# Nanobody replacements against a DUF1311 domain-containing protein

The target was a DUF1311 domain-containing protein from Cyanobacteriota.

Target sequence, possibly a single domain of the protein: MKALLLMLLLPVMPAKAEQPDIKCPGNNTVEMRWCASKSLDESKAALEKKLSPETLKQWREATMEVCSAAYRPYLQGTIYPQLVVGCDDRLNRVLLKELKGLAE

Starting nanobody binder, numbered sequentially rather than by an antibody scheme: EVQLVESGGGLVQPGGSLRLSCAASGFTIRWDYMSWVRQAPGKGLEWIGRIDWYGFTLYNPSLESLVTISRDNSKNTLYLQMNSLRAEDTATYYCARSSKASTFGNVGGLDYWGQGTTVTVSS

Here is the predicted structure of the unmutated complex.
């Protein structure tokens, strides 16, 4: 028996048992990192509708390498995570513009 | 098949430290959000935090000073370091996987869960 069945025999929590209301792009490091991650999740989901899983995997691997390298001068700063995630998100959105008109 | 197995729980004194492990098989943790969640006896689920594919962490603000999430991609293993433990940290600790960031603190998007490992903080 999978542990999930035993641990969640009843619905334990509703999905909305969380969170402060964060207004993006955020006013501090924690909020900005959350907002950047949420924006990236949105652009990634949009790409999933337009690209095969294999093509998306190749894009994600390349983008991760490029964005990490592009912002390496900021590696020691507290802003580095937001910059890298933002780079990834911005590249996804550029690709989405190029893919305008492709079937999902 | 996807499996997540937590270990490292046990009895610890107040003020102590403990490191939990979550060994994953059937998928590569590298490309997913990996989270830790806990449930105190008789209470609801409390999201602790997550780590993304870049290795960047995000924590529940109420727990941020007490916990550190890390991973070792070569061992396909997620870790939770807990320090300065208190009686209220007594709980079953679960690791879980999600394909998306969804909502800060939201456990509803976690699609695979381990069986949990129990931590008891008691003098």
């Amino acid at each position: 028996m999978k542990a999930l069945l035993l641990m969640l025999l009843l619905p334990v929590m509703p999905a909305k048992a969380e969170q402060p209301d964060i207004k993006c792009p955020g006013n501090n490091t924690v909020e900005m990192r959350w907002c950047a991650s949420k924006s990236l999740d949105e652009s990634k989901a949009a790409l999933e509708k337009k690209l095969s899983p294999e093509t998306l995997k190749q894009w994600r691997e390349a983008t991760m390498e490029v964005c990490s390298a592009a912002y390496r001068p900021y590696l020691q700063g507290t802003i580095y995570p937001q910059l890298v995630v933002g780079c990834d998100d911005r590249l996804n959105r550029v690709l989405l513009k190029e893919l305008k008109g492709l079937a999902e | 098949e996807v499996q997540l197995v937590e270990s490292g729980g046990g009895l610890v004194q107040p003020g102590g430290s403990l490191r939990l492990s979550c060994a994953a098989s059937g998928f590569t943790i590298r490309w997913d959000y990996m989270s830790w969640v806990r449930q105190a006896p008789g209470k609801g689920l409390e999201w602790i935090g997550r780590i993304d594919w870049y290795g960047f962490t995000l924590y529940n603000p109420s727990l941020e000073s007490l916990v550190t999430i890390s991973r070792d991609n070569s061992k396909n293993t997620l870790y939770l370091q807990m320090n300065s433990l208190r009686a209220e940290d007594t709980a079953t600790y679960y690791c879980a996987r999600s394909s998306k960031a969804s909502t800060f603190g939201n456990v509803g998007g976690l699609d695979y869960w381990g069986q949990g490992t129990t931590v008891t903080v008691s003098s």

Every structure and every effect on binding described here was predicted by computation, not measured.

## Trial 1: F to W at position 56, G to M at position 105, G to E at position 108

These replacements made predicted binding weaker than that of the starting design, which remained the parent sequence. In the binder's CDR2, F56 had rested against target Y80, P81, V84 and V85, whereas W56 kept only Y80 and P81. In CDR3, M105 met target P20 and E108 grazed target Q19. The binder shifted, gaining contacts with target S37 and D41 but separating its L58 from target W34. The lost hydrophobic packing may have outweighed the gains.

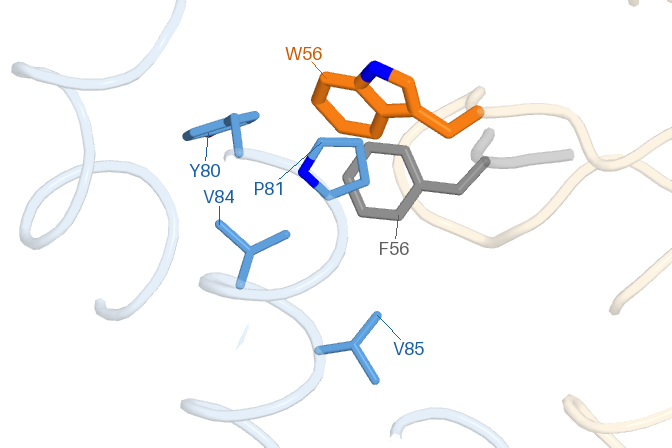
F to W at position 56, with the old side chain in gray, the new one in orange, and target Y80, P81, V84 and V85 in blue. Each close-up shows one of several predicted models, with close polar atoms joined by dashes; some don't hold up in repeat predictions, and the text doesn't count them.

## Trial 2: D to E at position 52, K to L at position 100

Computed binding went down, and the pair was discarded. Binder L100 in CDR3 packed against target D41, which the lysine had only brushed, while CDR2 position 52 exchanged a marginal contact with target V85 for one with R33. The binder moved and formed backbone hydrogen bonds to target D41 and W34. However, its F56 left target V85 and its L58 left W34, again suggesting that CDR2 packing mattered.

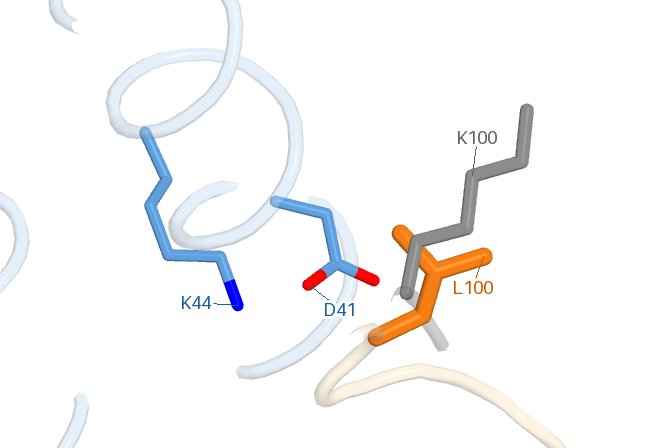
K to L at position 100, beside target D41 and K44.

## Trial 3: W to R at position 31, Y to W at position 54, F to W at position 56

The predicted effect was negative, so the parent sequence stood. Binder Y54 in CDR2 had lain against target M64, V84 and D88 and hydrogen-bonded to D88, while W31 in CDR1 had covered target R60, E61 and M64. The variant could not be placed reliably. Tryptophan lacks tyrosine's hydroxyl, and two enlarged rings may have crowded CDR2, although no single replacement could be blamed.

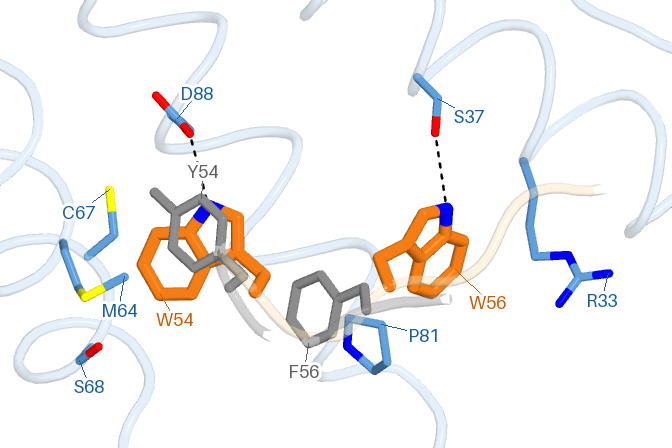
Y to W at position 54 and F to W at position 56, with target residues including M64, P81 and D88.

## Trial 4: Y to H at position 33, Y to E at position 54, L to S at position 58

Predicted binding was far weaker, and nothing was carried forward. With no dependable model of the complex, only the old contacts offered clues. Glutamate at binder position 54 would have put a negative charge beside target D88, and serine would have removed the hydrophobic contact of L58 with target W34. Binder Y33 in CDR1 had only skimmed target S37.

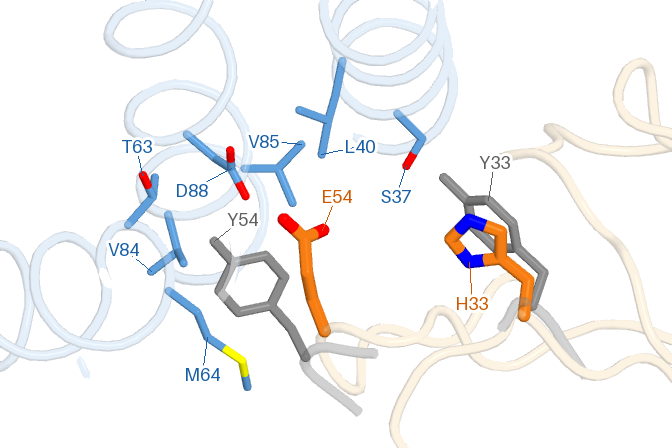
Y to E at position 54 and Y to H at position 33, superposed on the parent's pose near target S37, M64, V84 and D88.

## Trial 5: R to K at position 30, R to P at position 50, F to W at position 104

This combination lowered computed binding and was not kept. Binder W104 in CDR3 reached target P20 and V30 as well as W34, and the shifted binder gained other contacts, including a salt bridge from its D52 to target R33. Against that, P50 in CDR2 lost arginine's hydrogen bond to target S37, K30 in CDR1 lost the packing against target M64, and binder F56 left target V84 and V85. The new contacts apparently did not compensate.

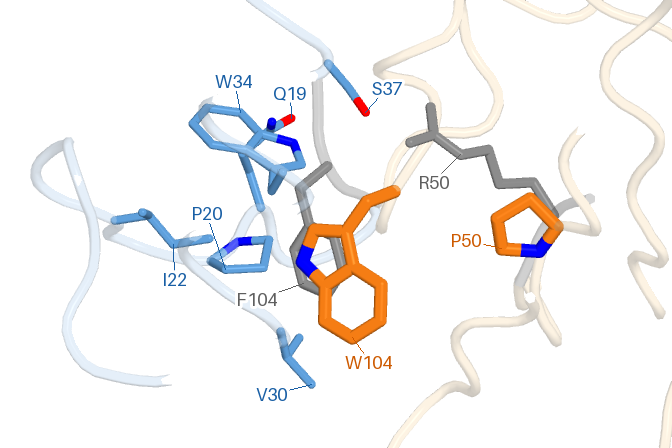
F to W at position 104 and R to P at position 50, with target residues including P20, V30, W34 and S37.

## Trial 6: W to V at position 31, G to F at position 105

The pair had a negative predicted effect and was dropped. No trustworthy binding geometry emerged. Valine offered much less surface than binder W31 had laid over target R60, E61 and M64. Replacing binder G105, which had just reached target E18, may also have restricted the CDR3 backbone.

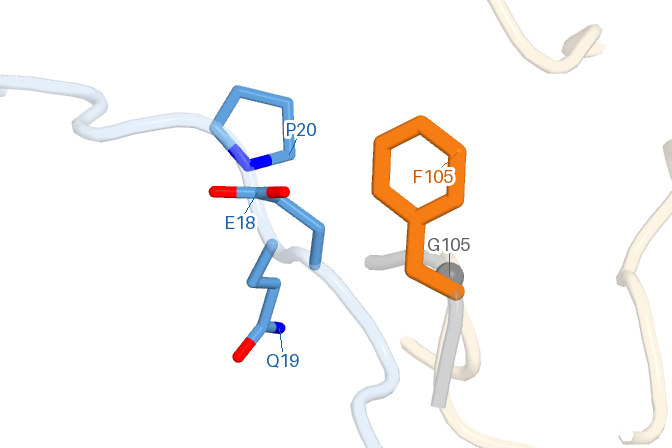
G to F at position 105, near target E18, Q19 and P20.

## Trial 7: W to N at position 31, W to R at position 53, T to H at position 103

Computed binding fell sharply, leaving the parent sequence in place. The variant's position on the target was uncertain. Binder W53 in CDR2 had packed against target L40 and K44, so arginine may have brought like charges together just as the ring at position 31 was removed. Binder T103 in CDR3 had made no consistent contact.

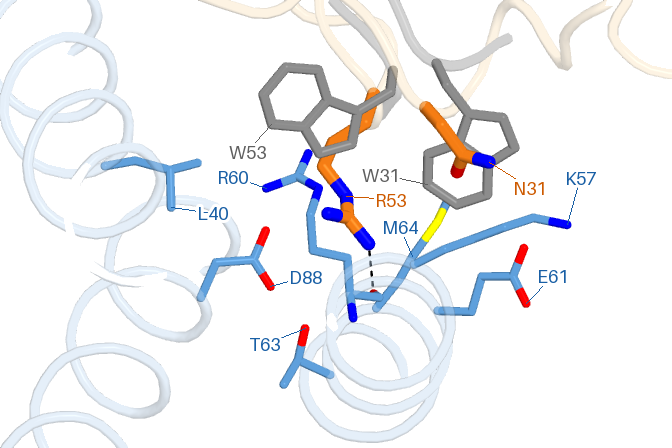
W to R at position 53 and W to N at position 31, with target residues including L40, R60, E61 and M64.

## Trial 8: D to K at position 52, T to H at position 103

Predicted binding was much weaker, and both replacements were rejected. The contacts did not explain this: binder D52 had only grazed target V85, binder T103 had no regular partner, and the variant could not be positioned with confidence. A charge reversal close to the binder's own R50 may have disturbed CDR2.

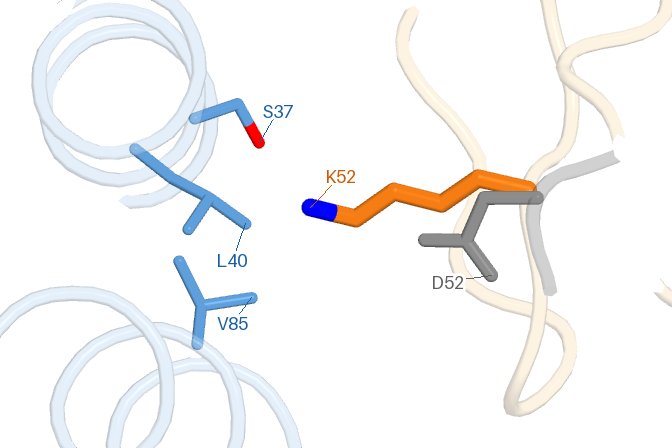
D to K at position 52, with target S37, L40 and V85.

## Trial 9: W to A at position 31, S to V at position 102

Computed binding went down, so the parent sequence was retained. No reliable complex was obtained. Alanine was presumably too small to reproduce the packing of binder W31 against target R60, E61 and M64. Its effect could not be separated from that of replacing S102 in CDR3, which had lightly touched target D41.

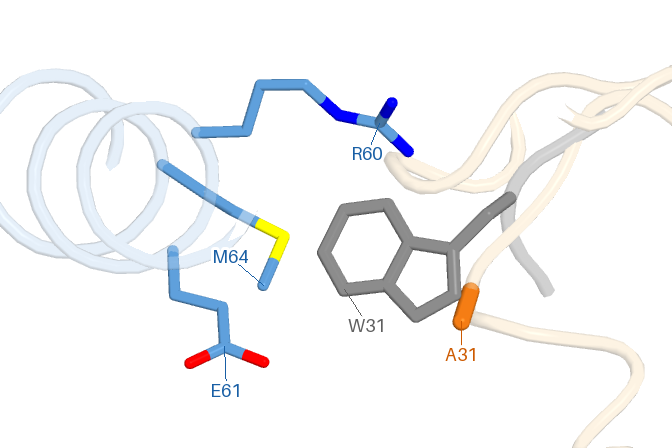
W to A at position 31, facing target R60, E61 and M64.

## Trial 10: W to D at position 31, W to Y at position 53, F to V at position 104

Predicted binding was stronger, and this variant became the parent sequence. Binder D31 only brushed target R60, but Y53 lay against target R60 and M64, where W53 had met L40 and K44. It thus took over part of the surface vacated by W31, perhaps explaining why that ring was now dispensable.

Binder F104 had packed against target W34 alone. The smaller V104 fitted against W34, S37 and K38 and hydrogen-bonded through its backbone to target D41, suggesting that CDR3 sat closer to this helix. Binder A101 and framework P61 also gained contacts with target A45 and V30, respectively. No replacement was tested alone.

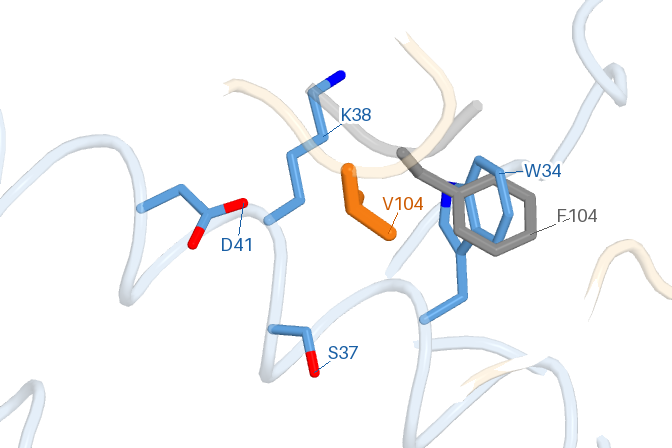
F to V at position 104, with the old binder superposed on the new pose beside target W34, S37, K38 and D41.

## Trial 11: D to W at position 31, T to G at position 103

The predicted effect was strongly negative, and the pair was set aside. Binder D31 and T103 had made only glancing contacts with target R60 and D41, respectively, and the variant had no credible placement, so contacts explained little. The restored tryptophan may have competed with binder Y53 for the same surface, or glycine may have loosened CDR3.

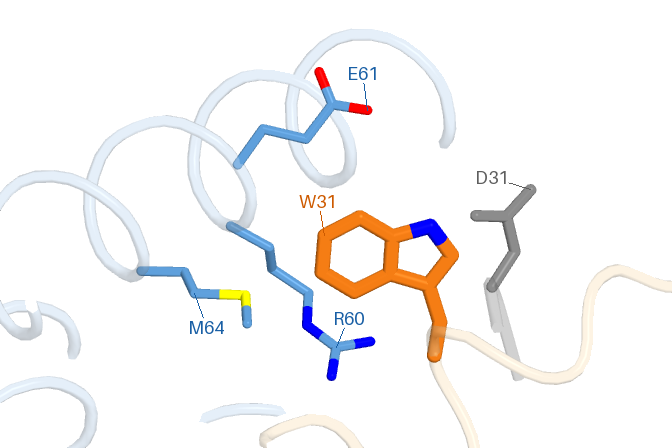
D to W at position 31, near target R60, E61 and M64.

## Trial 12: Y to F at position 54, V to A at position 104

Computed binding dropped steeply, and neither replacement was kept. The new contacts could not be established. Phenylalanine lacked the hydroxyl with which binder Y54 had presumably bonded to target D88, and alanine trimmed the side chain that had fitted against target W34, S37 and K38. Either loss, or both, could have been responsible.

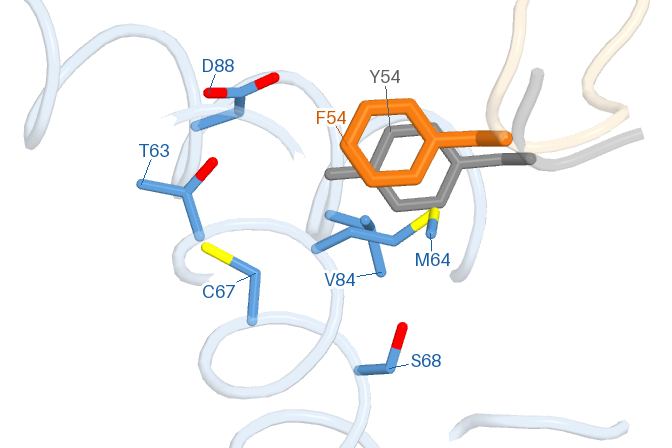
Y to F at position 54, with target residues including M64, V84 and D88.

## Trial 13: L to I at position 58, S to T at position 102

Computed binding went up, and both replacements entered the parent sequence. Binder I58 preserved leucine's packing against target R33 and W34 and added S37, while T102, like serine, only skimmed target D41. Isoleucine's branching may have suited the helix surface better, although threonine could also have helped by stiffening CDR3.

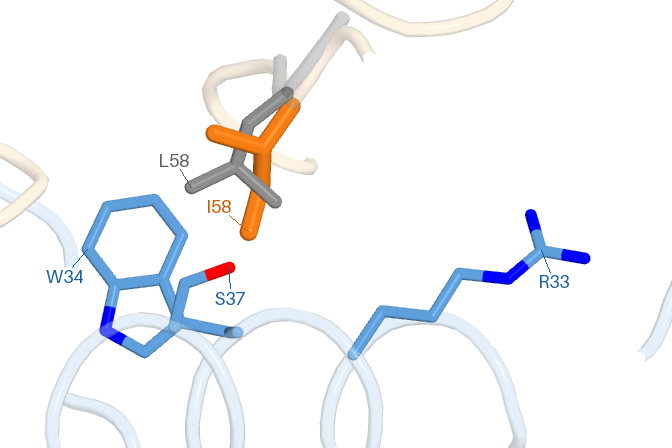
L to I at position 58, beside target R33, W34 and S37.

## Trial 14: Y to W at position 33, F to R at position 56, G to L at position 105

The variant was predicted to bind far more weakly and was discarded. Its bound arrangement remained unresolved. Arginine probably suited the largely nonpolar patch of target Y80, P81, V84 and V85 less well than binder F56 had. The other replacements added bulk where contact had been light, at binder Y33 near target L40, D41 and K44, and at binder G105 near target Q19 and W34.

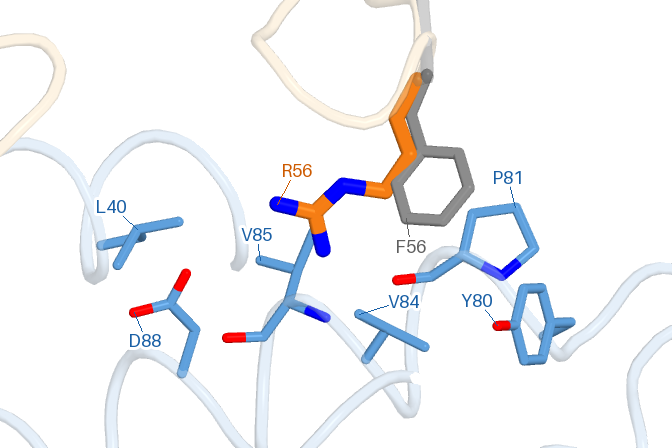
F to R at position 56, superposed on the parent's pose near target Y80, P81, V84 and V85.

## Trial 15: Y to N at position 54, I to F at position 58

A large negative effect was predicted, and the parent sequence stayed unchanged. The complex could not be modelled confidently. Asparagine was probably too short to span target M64, V84 and D88 as binder Y54 had. A rigid ring at binder position 58 may also have fitted poorly where isoleucine had met target R33, W34 and S37.

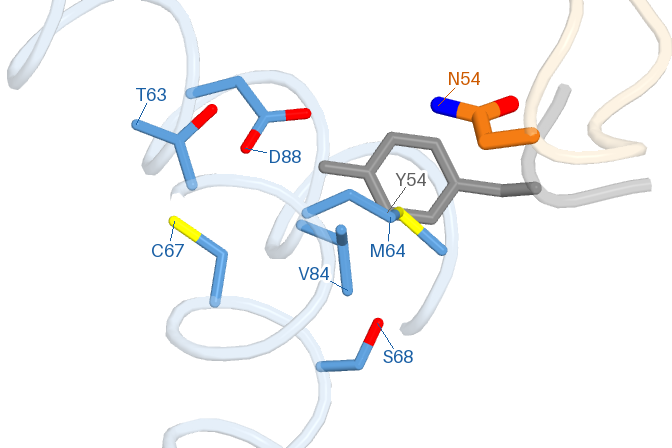
Y to N at position 54, with target residues including M64, V84 and D88.

## Trial 16: D to E at position 52, N to S at position 106

The predicted effect was positive, and the pair was carried forward. Binder D52 had lacked a stable target contact, whereas E52, one methylene longer, hydrogen-bonded to target S37. Position 106 in CDR3 grazed target Q19 before and after, and binder P61 lost its contact with target V30. The added reach plausibly helped, but it was not isolated. In trial 2, with a different parent and partner replacement, E52 had not formed this bond.

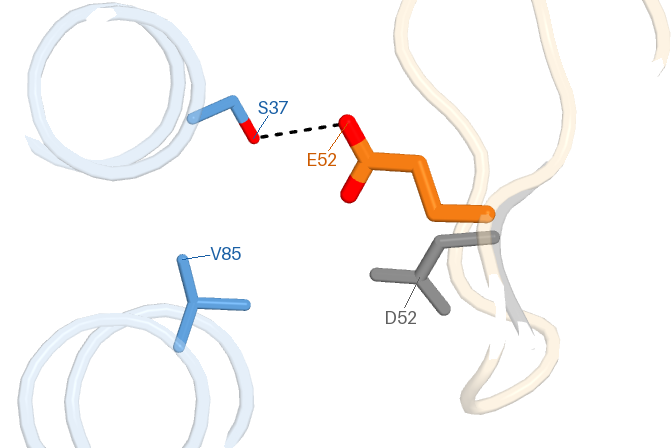
D to E at position 52, with target S37 and V85.

## Trial 17: I to A at position 58, T to E at position 103, G to S at position 105

Predicted binding became much weaker, and the replacements were abandoned. No dependable pose was found. Alanine would have removed much of the packing of binder I58 against target R33 and W34, and E103 may have been repelled by target D41. Binder G105 had lightly touched target E18, Q19, P20 and W34, possibly leaving little room for a side chain.

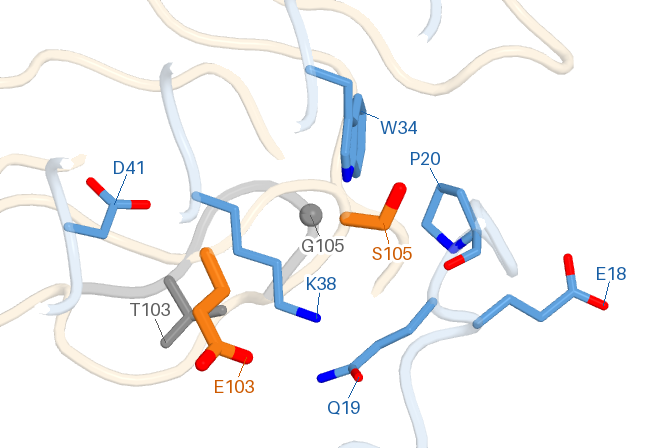
T to E at position 103 and G to S at position 105, superposed on the parent's pose near target Q19, W34, K38 and D41.

## Trial 18: Y to R at position 33, S to A at position 106

Computed binding went far down, and the parent sequence was kept. Binder Y33 had only brushed target L40 and D41. The new arginine formed a salt bridge with D41 but also approached the positively charged target K44, while binder A106 still grazed target Q19. Binder R50 and I58 gained contacts with target S37, and F56 gained target V85 but lost Y80 and V84. Repulsion and disturbed packing may have outweighed the salt bridge.

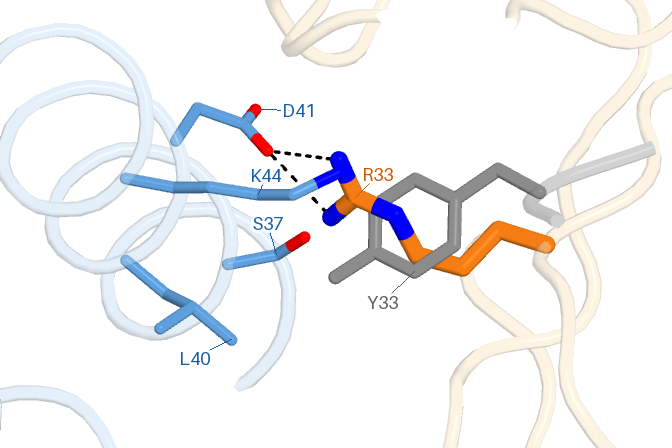
Y to R at position 33, among target S37, L40, D41 and K44.

## The final design and what the predictions favored

The best design came from trial 16, and its predicted binding was far stronger than that of the start. It carried the new residues D31, E52, Y53, I58, T102, V104 and S106, and its interface was modelled with confidence.

Final sequence: EVQLVESGGGLVQPGGSLRLSCAASGFTIRDDYMSWVRQAPGKGLEWIGRIEYYGFTIYNPSLESLVTISRDNSKNTLYLQMNSLRAEDTATYYCARSSKATTVGSVGGLDYWGQGTTVTVSS

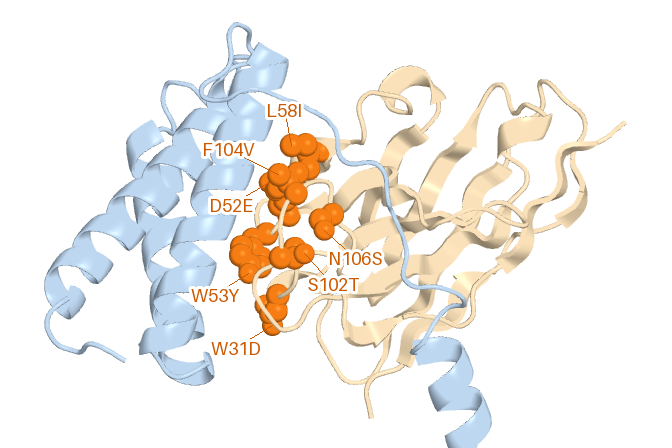
The whole final complex, with the target in pale blue, the binder in pale orange and the side chains that differ from the start as orange spheres.

The predictions favored an aromatic CDR2 lying across the target's helices. Binder Y53 covered target R60 and M64 and hydrogen-bonded to K44. Binder Y54 packed against target M64, V84 and V85 and bonded to D88, while F56 covered target Y80, P81 and V84. Every variant that altered position 54 or 56 had weaker predicted binding, though always alongside other replacements.

Along the target helix running through R33 to E48, the predictions favored compact, branched hydrophobic side chains at binder positions 58 and 104, both against target W34. Polar contacts accompanied them: binder E52 bonded to target S37, binder R50 formed a salt bridge with target D41, and the backbones of binder V104 and A101 bonded to target D41 and E48, respectively.

Because replacements were always combined, the features to avoid could only be inferred. The predictions disfavored variants with charged or larger residues at binder positions 54 and 56, very small residues at 58 or 104, a positive charge at 33, 52 or 53, or a side chain in place of G105. They also disfavored designs that gained contacts elsewhere while drawing F56 off part of its hydrophobic patch.